The target is a corrinoid adenosyltransferase from an unclassified member of Candidatus Omnitrophota.

Target sequence (residues cited without a prefix): MGKMIHIYTGNGKGKTTSAFGLAMRASGQGLKVIIFQFLKPKSLVTGEEITVRKIKNINLMKYEEVHPMFMGKKNIVRARPKAESRTKEKIKKSIGKNMADVKRAIFSGKYNMVILDEIINVIDQGFAGKKEFLELIKKAPKDIELVLTGRGDISEIEKFADYITIMIDKKHPFRQRVNARRGVEY

Starting antibody Fv (heavy chain H: and light chain L:, each numbered sequentially): VH: QVQLVQSGAEVKKPGASVKVSCKASGYTFTDYRINWMRQAPGQGLEWMGWIVPVIDFATYADKFQGRVTFTLDTSISTAYMELSRLRSDDTAVYYCARANGTRSKNELDKWGQGTLVTVSS VL: DVVMTQSPLSLPVTLGQPASISCRSSQSVEEVLGSYFLHWYLQKPGQSPQLLIYLGSNRYWGVPDRFSGSGSGTDFTLKISRVEAEDVGVYYCMQLQFREYTFGQGTKLEIK

Modelled complex:
């Protein structure tokens, strides 16, 4: 069958979990899946990460890079303009390495499904070229399933998608001051 | 008939550069990756990297990073490999070969005839 | 880094006799739907390499059925049921793993 492009977006919970669910379904049918996680530190090990490492047909790629919490938050990005610029440059460099491996995976002939977790955030934040990304998904081989997740403007990407799912946070315990819980939020 | 035809043999001095061409025919050039390999006299095959013509994207083996450049002219279905700062141990036959990027197909099914590059003082 | 080790490196064979070439990968070879991303090439004297076996066990178009490939995990074998004079040359295994293709060091098959 031909290439299908899936988008999981919106401000609600479940974007990454749904994409990993697709990976589980595909791998269970003997298909090879690779997952690239953007903007997620290697030091933050999630439950789905632990589980997919046990799955033969799923490869998970994470890179040593600056934590997402430094992007406009209180710590290093608040220090000085020069320090903020260096942090953004390190993120762009790390994203560049990740995107190069994405291109290699897409054109390798090895994978049935490629999941780009948080790629929409990456594009929306300007950490990777939008035109280059659009060319990539347009020109990807016709026998690869592509799954894109994240928040941000999808207006230019959505015309290439076959599935678009918007996660809406209609109610969330964080607004009621409930902290993140092991095995549910991470 | 699928063919990859490479440019002729070259003799170079140390420190120079060489540019080898690989002209494809008999298939849609942008549907296949082009890989570059070399083989020193009496030695085995060594992979140098690949280029994806449809997105003009090159990957270089670590050993050659910084000395090798892959380019394309899609209007004439031709790939190029340029190796700079040549040394005597760069003397080898250089090959191009195509690989299909579709699922479960990354074998090198068609090879060029090879280009001997001799680096001597 | 992945290392591909072929055995033997030199293989003298009497015409009409079988031959067997081993290829061992330092890491498990990736597979999809039962197909291993391990390929075999023959380089005849004075020629460029030509594809023989792809995805572990599939004969490329035009390759005689006396050639067969097998194996799994880290260990792969190319067999020739009856060696002919035209089979002389150097045999290479190859895989794509991580970011690069890796060749074995080659097995030179010669007629005794």
């Amino acid at each position: 069958m031909g290439k299908m492009i899936h988008i999981y977006t919106g401000n609600g919970k479940g974007k990454t979990t749904s994409a990993f669910g697709l990976a589980m379904r595909a791998s269970g049918q003997g298909l090879k899946v690779i997952i690239f996680q953007f903007l997620k530190p290697k030091s933050l090990v999630t439950g789905e990460e632990i589980t997919v490492r046990k799955i033969k047909n799923i490869n998970l790629m994470k890179y040593e890079e600056v934590h997402p919490m430094f992007m406009g938050k209180k710590n290093i990005v608040r220090a000085r303009p020069k320090a903020e610029s260096r942090t953004k440059e390190k993120i762009k460099k790390s994203i560049g390495k990740n995107m190069a491996d994405v291109k290699r995976a897409i054109f390798s002939g090895k994978y049935n499904m490629v999941i780009l977790d948080e790629i929409i955030n990456v594009i929306d934040q300007g950490f990777a070229g939008k035109k280059e990304f659009l060319e990539l998904i347009k020109k990807a081989p016709k026998d690869i399933e592509l799954v894109l997740t994240g928040r941000g403007d999808i207006s230019e990407i959505e015309k290439f998608a076959d599935y678009i799912t918007i996660m809406i946070d209609k109610k969330h315990p964080f607004r009621q001051r409930v902290n993140a819980r092991r095995g549910v939020e991470y | 008939q699928v063919q990859l035809v490479q440019s002729g043999a070259e003799v170079k001095k140390p420190g120079a550069s060489v540019k080898v061409s690989c002209k494809a025919s008999g298939y849609t050039f942008t549907d296949y990756r082009i890989n570059w390999m070399r083989q020193a006299p009496g030695q085995g095959l060594e992979w140098m990297g690949w280029i994806v013509p449809v997105i003009d994207f090159a990957t270089y083996a670590d050993k050659f990073q910084g000395r090798v450049t892959f380019t394309l002219d899609t209007s004439i279905s031709t790939a190029y490999m340029e190796l700079s700062r040549l040394r005597s141990d760069d003397t080898a036959v250089y090959y191009c070969a195509r690989a299909n990027g579709t699922r479960s197909k990354n074998e090198l099914d068609k090879w060029g005839q090879g280009t001997l590059v001799t680096v001597s003082s | 880094d992945v290392v591909m080790t072929q055995s033997p490196l030199s293989l003298p064979v009497t015409l009409g006799q079988p031959a067997s070439i081993s290829c061992r990968s330092s890491q498990s070879v990736e597979e999809v739907l039962g197909s291993y991303f391990l390929h075999w090439y023959l380089q005849k004297p004075g020629q460029s390499p030509q594809l023989l076996i792809y995805l572990g066990s599939n004969r490329y178009w035009g390759v005689p059925d006396r050639f067969s490939g097998s194996g799994s995990g880290t260990d792969f074998t190319l067999k020739i049921s009856r060696v002919e004079a035209e089979d002389v040359g150097v045999y290479y295994c190859m895989q794509l793993q991580f970011r690069e293709y890796t060749f074995g060091q080659g097995t030179k098959l010669e007629i005794k």

All structures, and all effects on binding, are computed rather than measured.

What does H:Arg103Pro/L:Glu30Asp do to the starting design? In CDR-H3, H:Arg103 rests against Asn112 and hydrogen-bonds through its backbone to Asp143, while L:Glu30 in CDR-L1 forms a salt bridge with Lys110. The predicted effect is strongly positive, making this the best design so far. The proline lies against Tyr111, Asn112, Asp143 and Ile144, and the aspartate pairs with both Lys32 and Lys110, although L:Leu96 loses its backbone hydrogen bond to Lys110. A stiffer loop and a second salt bridge may both help, but this step cannot separate them.

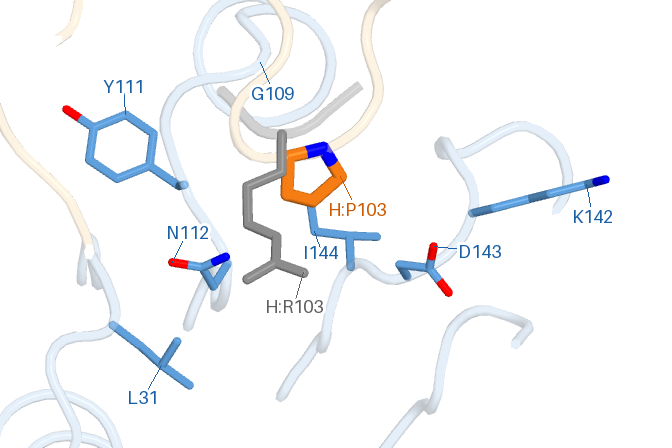
H:Arg103Pro, with the old side chain in gray, the new one in orange, and target residues including Tyr111, Asn112, Asp143 and Ile144 in blue. Dashes in these pictures mark polar contacts in a single prediction; the text counts only contacts that most of the models share.

How does H:Asn106Ser fare? This CDR-H3 asparagine hydrogen-bonds to the backbone of Gly109. In silico, the variant underperforms the best design so far by a wide margin and is dropped. It has no reliable modelled pose, so its contacts are unknown, but serine may be too short to make the same bond.

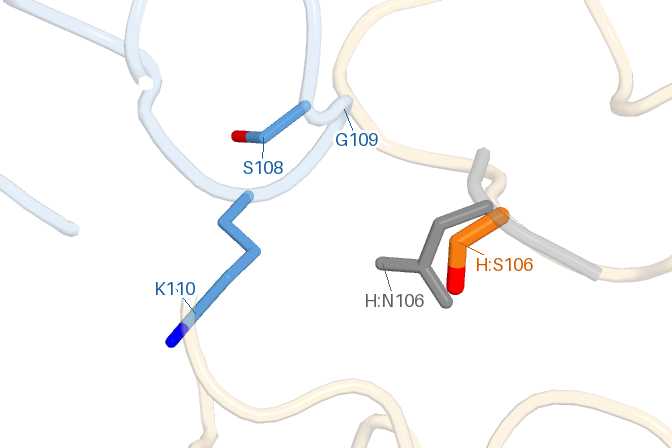
H:Asn106Ser overlaid on the earlier pose, near Ser108, Gly109 and Lys110.

What happens with L:Asp30Trp, at the aspartate that pairs with Lys32 and Lys110? The substitution is predicted to destabilize the complex greatly, so aspartate stays. The variant cannot be placed with confidence, but a bulky, neutral ring would presumably forfeit both salt bridges.

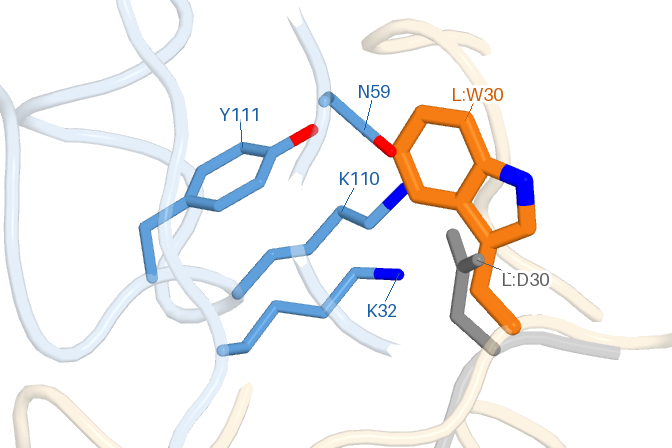
L:Asp30Trp superimposed on the earlier pose, beside Lys32 and Lys110.

What is the effect of H:Pro103Asn, where proline contacts Tyr111, Asn112, Asp143 and Ile144? The predicted effect is strongly negative, and proline is retained. No dependable pose emerges. The ring probably supplies a close fit and a backbone restraint that flexible, polar asparagine lacks.

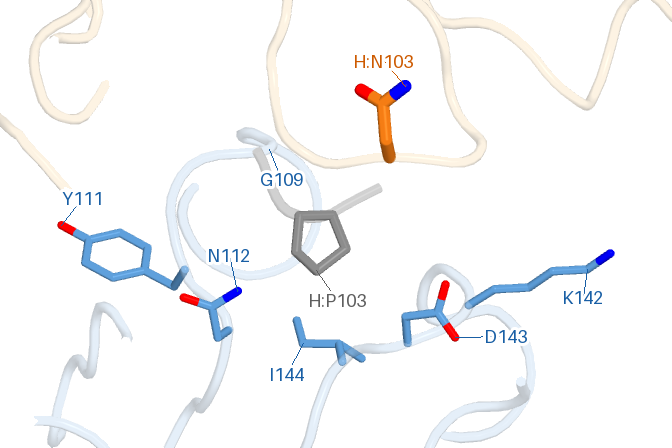
H:Pro103Asn laid over the earlier pose, with Tyr111, Asn112, Asp143 and Ile144.

How does the complex respond to L:Glu31Gln, at a CDR-L1 glutamate that forms a salt bridge with Lys56? This substitution is predicted to stabilize the complex and is carried forward. Glutamine only grazes Lys32 and Asn57. Elsewhere, L:Leu96 regains its hydrogen bond to Lys110 and L:Phe98 meets Met61, while L:Val32 loses its packing against Lys32 and L:Leu33 against Gly30. Giving up the salt bridge may let the light chain settle more favorably, since the glutamine's own contacts do not explain the gain.

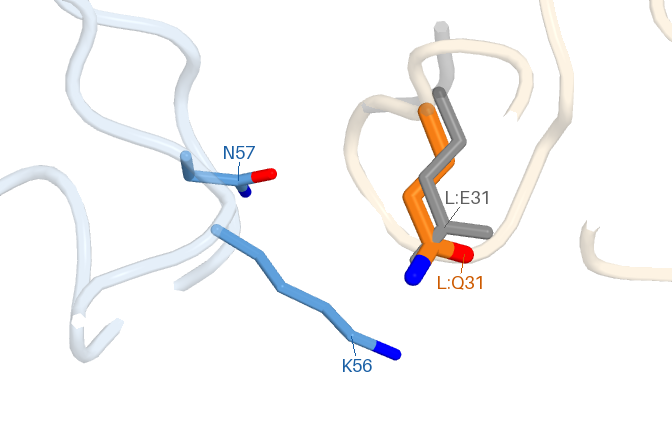
L:Glu31Gln beside Lys56 and Asn57.

What follows from H:Ser104Asp/L:Asp30Lys? H:Ser104 in CDR-H3 shares a backbone-to-backbone hydrogen bond with Gly109, and L:Asp30 pairs with Lys32 and Lys110. The variant underperforms heavily in silico and is set aside. Its pose is uncertain. A lysine facing two lysines is likely to be repelled, though the new charge in CDR-H3 could also contribute.

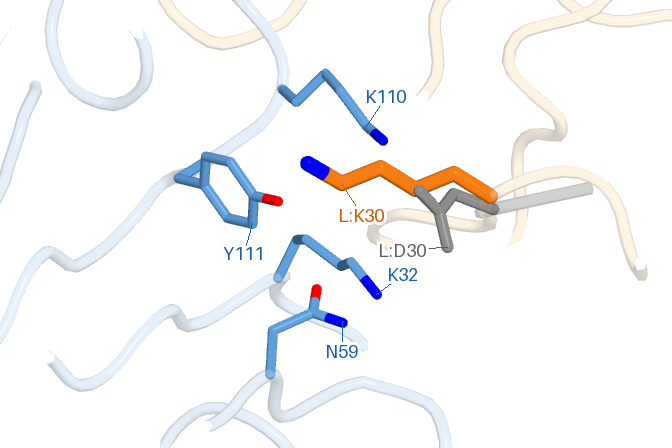
L:Asp30Lys overlaid on the earlier pose, near Lys32 and Lys110.

What about H:Ile55Gln/L:Arg99Lys? H:Ile55 in CDR-H2 sits against Lys103, Phe107 and Lys139. L:Arg99 in CDR-L3 forms a salt bridge with Asp101 and touches the like-charged Arg104. The pair is predicted to destabilize the complex severely, and neither substitution is kept. Without a trustworthy pose the cause remains open: glutamine may suit the nonpolar surface of Phe107 poorly, or lysine may fail to reproduce arginine's contacts.

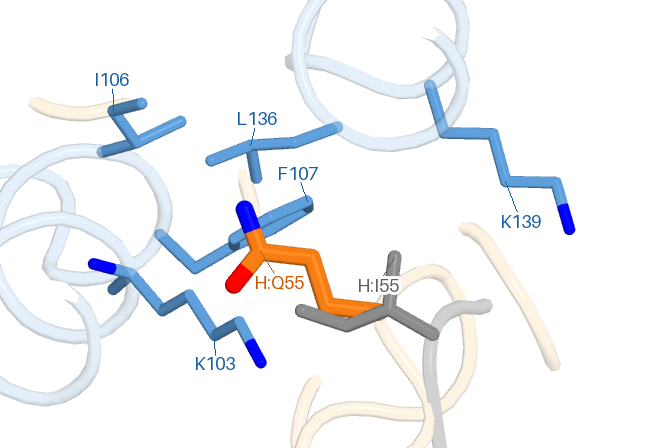
H:Ile55Gln superimposed on the earlier pose, with Lys103, Phe107 and Lys139.

What does H:Gly101Met change? This CDR-H3 glycine makes only glancing contact with Ile106, Phe107, Gly109 and Pro141. The variant outperforms the best design so far in silico and takes its place. Methionine lies against Phe107, while the contact between L:Phe98 and Met61 disappears. The flexible, nonpolar side chain probably helps bury an aromatic ring that CDR-H2 already partly covers.

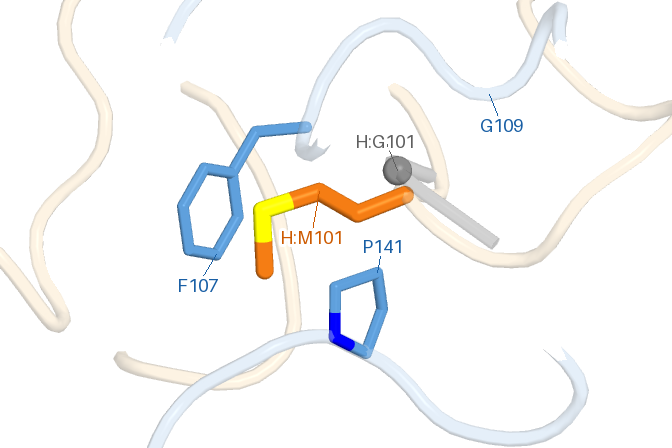
H:Gly101Met with Phe107, Gly109 and Pro141.

How does H:Ile55Trp/H:Phe57Val compare? In CDR-H2, the isoleucine touches Lys103, Phe107 and Lys139, and the phenylalanine lies along the helix bearing Ala100, Lys103 and Arg104. The predicted effect is sharply negative, so both original residues remain. No pose can be assigned reliably. Tryptophan may crowd its site, valine may cover too little of the helix, or both.

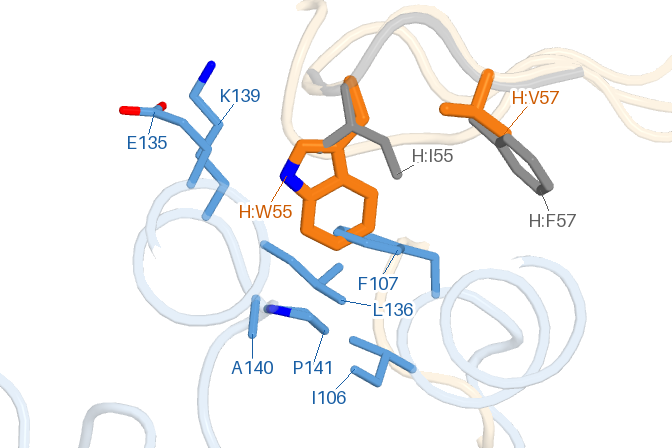
H:Ile55Trp/H:Phe57Val laid over the earlier pose, with target residues including Phe107, Leu136 and Lys139.

What comes of H:Val52Ala/L:Gln31Glu? H:Val52 in CDR-H2 contacts Phe107, while L:Gln31 now just brushes Gly30, Lys32, Lys56 and Asn57. The variant underperforms greatly in silico and is discarded. Alanine still reaches Phe107 and glutamate restores the salt bridge to Lys56, but H:Ile55 loses contact with Lys103. Glutamate was already the less favored residue at L:31, and the smaller alanine may add to the cost by covering Phe107 less fully.

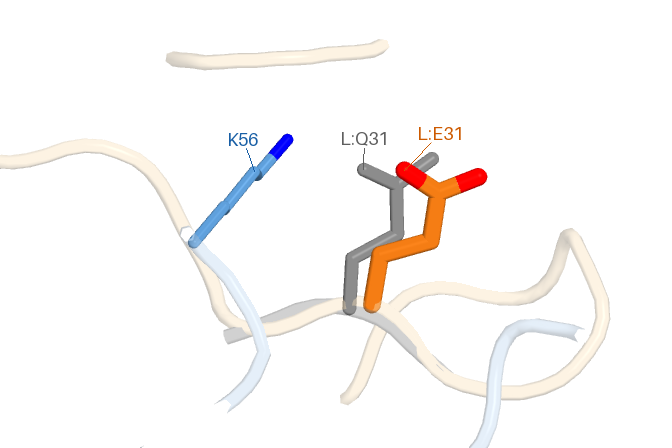
L:Gln31Glu next to Lys56.

Where does H:Phe57Trp/H:Asn106Leu lead? The phenylalanine spans Ala100, Lys103 and Arg104, and the asparagine at this stage only skims Ser108, Gly109 and Lys110. Together the substitutions are predicted to destabilize the complex substantially, and they are not adopted. Tryptophan keeps only the Arg104 contact, and H:Thr59 and L:Arg99 stop packing against that arginine. Leucine meets Gly109, and H:Thr102 gains contact with Asp143. The larger ring may disturb the fit around Arg104, though losing the polar asparagine could matter too.

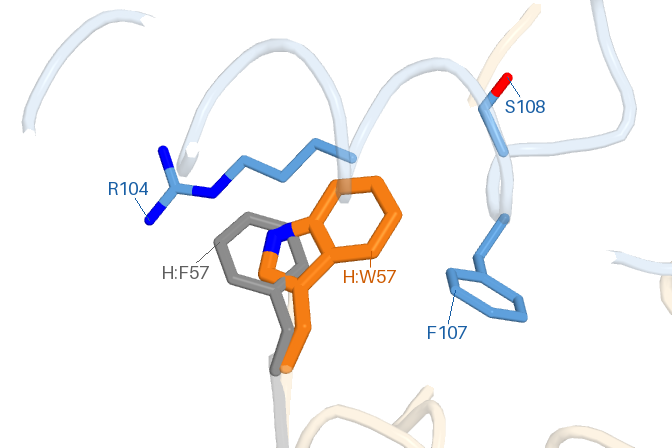
H:Phe57Trp near Arg104, Phe107 and Ser108, with the earlier binder overlaid on the new pose.

What does L:Leu33Thr do? This CDR-L1 leucine touches Leu31 and shares a backbone-to-backbone hydrogen bond with Gly30. The predicted effect is about neutral, and leucine stays. Threonine preserves the hydrogen bond but loses the Leu31 contact, which suggests that this side-chain packing contributes little.

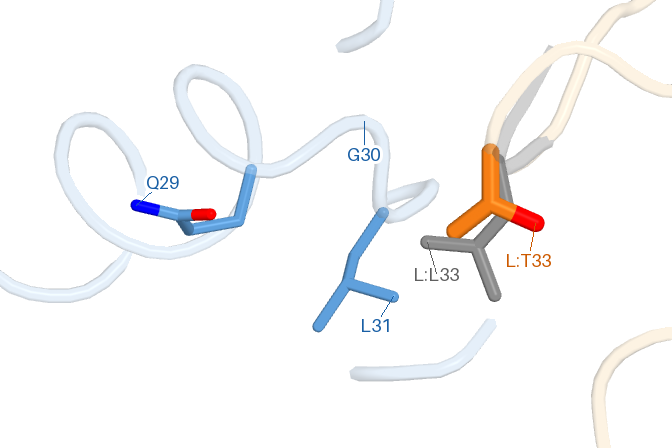
L:Leu33Thr beside Gln29, Gly30 and Leu31.

How does L:Asp30Glu/L:Arg99Asp fare? The aspartate bridges Lys32 and Lys110, and the arginine rests against Arg104 despite their shared charge. In silico the variant is roughly level with the best design so far, which is left unchanged. Glutamate keeps both salt bridges, L:Asp99 forms one with Arg104, and L:Val32 touches Lys32 again. Either acid seems acceptable at L:30, but the contacts do not explain why the added charge pair brings no net gain.

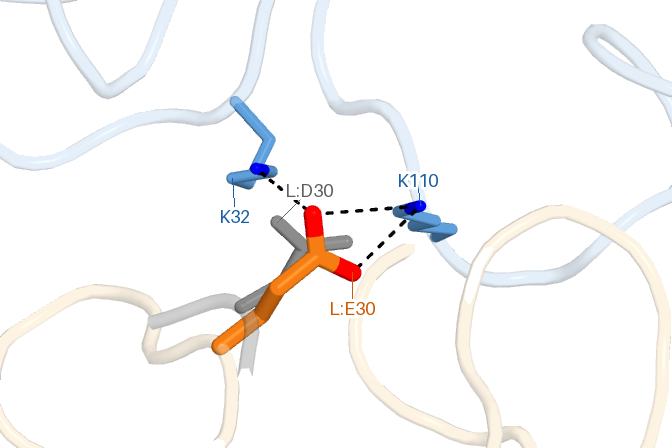
L:Asp30Glu with Lys32 and Lys110.

What is the effect of L:Phe37Tyr, at a CDR-L1 ring that lies against Lys110? Predicted binding is essentially unchanged, and phenylalanine is kept. Tyrosine maintains the packing and adds a hydrogen bond to the backbone of Lys110. That bond may merely repay the cost of taking the hydroxyl out of water.

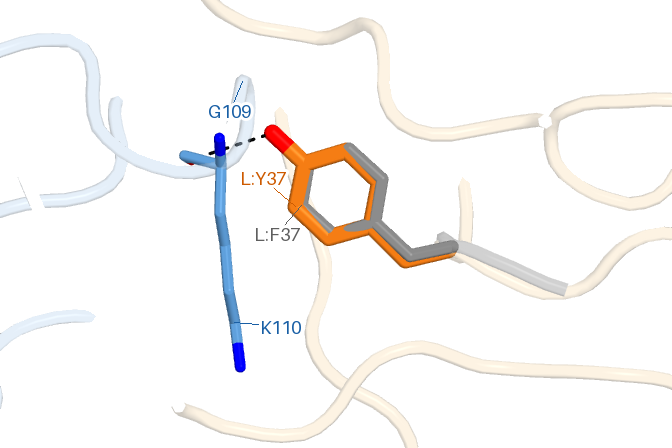
L:Phe37Tyr beside Gly109 and Lys110.

The best design overall carries H:Gly101Met/H:Arg103Pro/L:Glu30Asp/L:Glu31Gln. It far outperforms the starting design in silico, and its interface is modelled with confidence.

Its sequence is: VH: QVQLVQSGAEVKKPGASVKVSCKASGYTFTDYRINWMRQAPGQGLEWMGWIVPVIDFATYADKFQGRVTFTLDTSISTAYMELSRLRSDDTAVYYCARANMTPSKNELDKWGQGTLVTVSS VL: DVVMTQSPLSLPVTLGQPASISCRSSQSVDQVLGSYFLHWYLQKPGQSPQLLIYLGSNRYWGVPDRFSGSGSGTDFTLKISRVEAEDVGVYYCMQLQFREYTFGQGTKLEIK

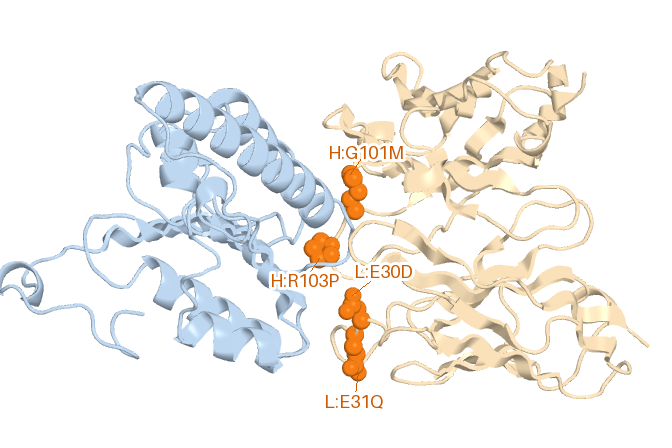
The whole final complex, with the target in pale blue, the binder in pale orange, and side chains that differ from the start as orange spheres.

Against this target, the predictions favor nonpolar cover for Phe107 and its helix. H:Val52, H:Val54, H:Ile55 and H:Met101 gather around the ring, while H:Phe57, H:Trp50 and H:Thr59 meet Arg104. They also favor proline at H:103, against Tyr111, Asn112, Asp143 and Ile144. The target backbone from Phe107 to Gly109 is held by hydrogen bonds from H:Arg33 and the backbones of H:Ser104 and H:Lys105, with asparagine preferred nearby at H:106.

On the light chain, the predictions favor an acid at L:30 to pair with Lys32 and Lys110, but neutral glutamine over glutamate at L:31. Either leucine or threonine serves at L:33, and either phenylalanine or tyrosine at L:37. They argue against tryptophan at L:30, asparagine at H:103 and serine at H:106. With less certainty, because these substitutions came in pairs, they also discourage a positive charge at L:30 and changes to the size or polarity of the nonpolar CDR-H2 residues. An extra salt bridge or hydrogen bond is not, in itself, a reason to expect tighter binding.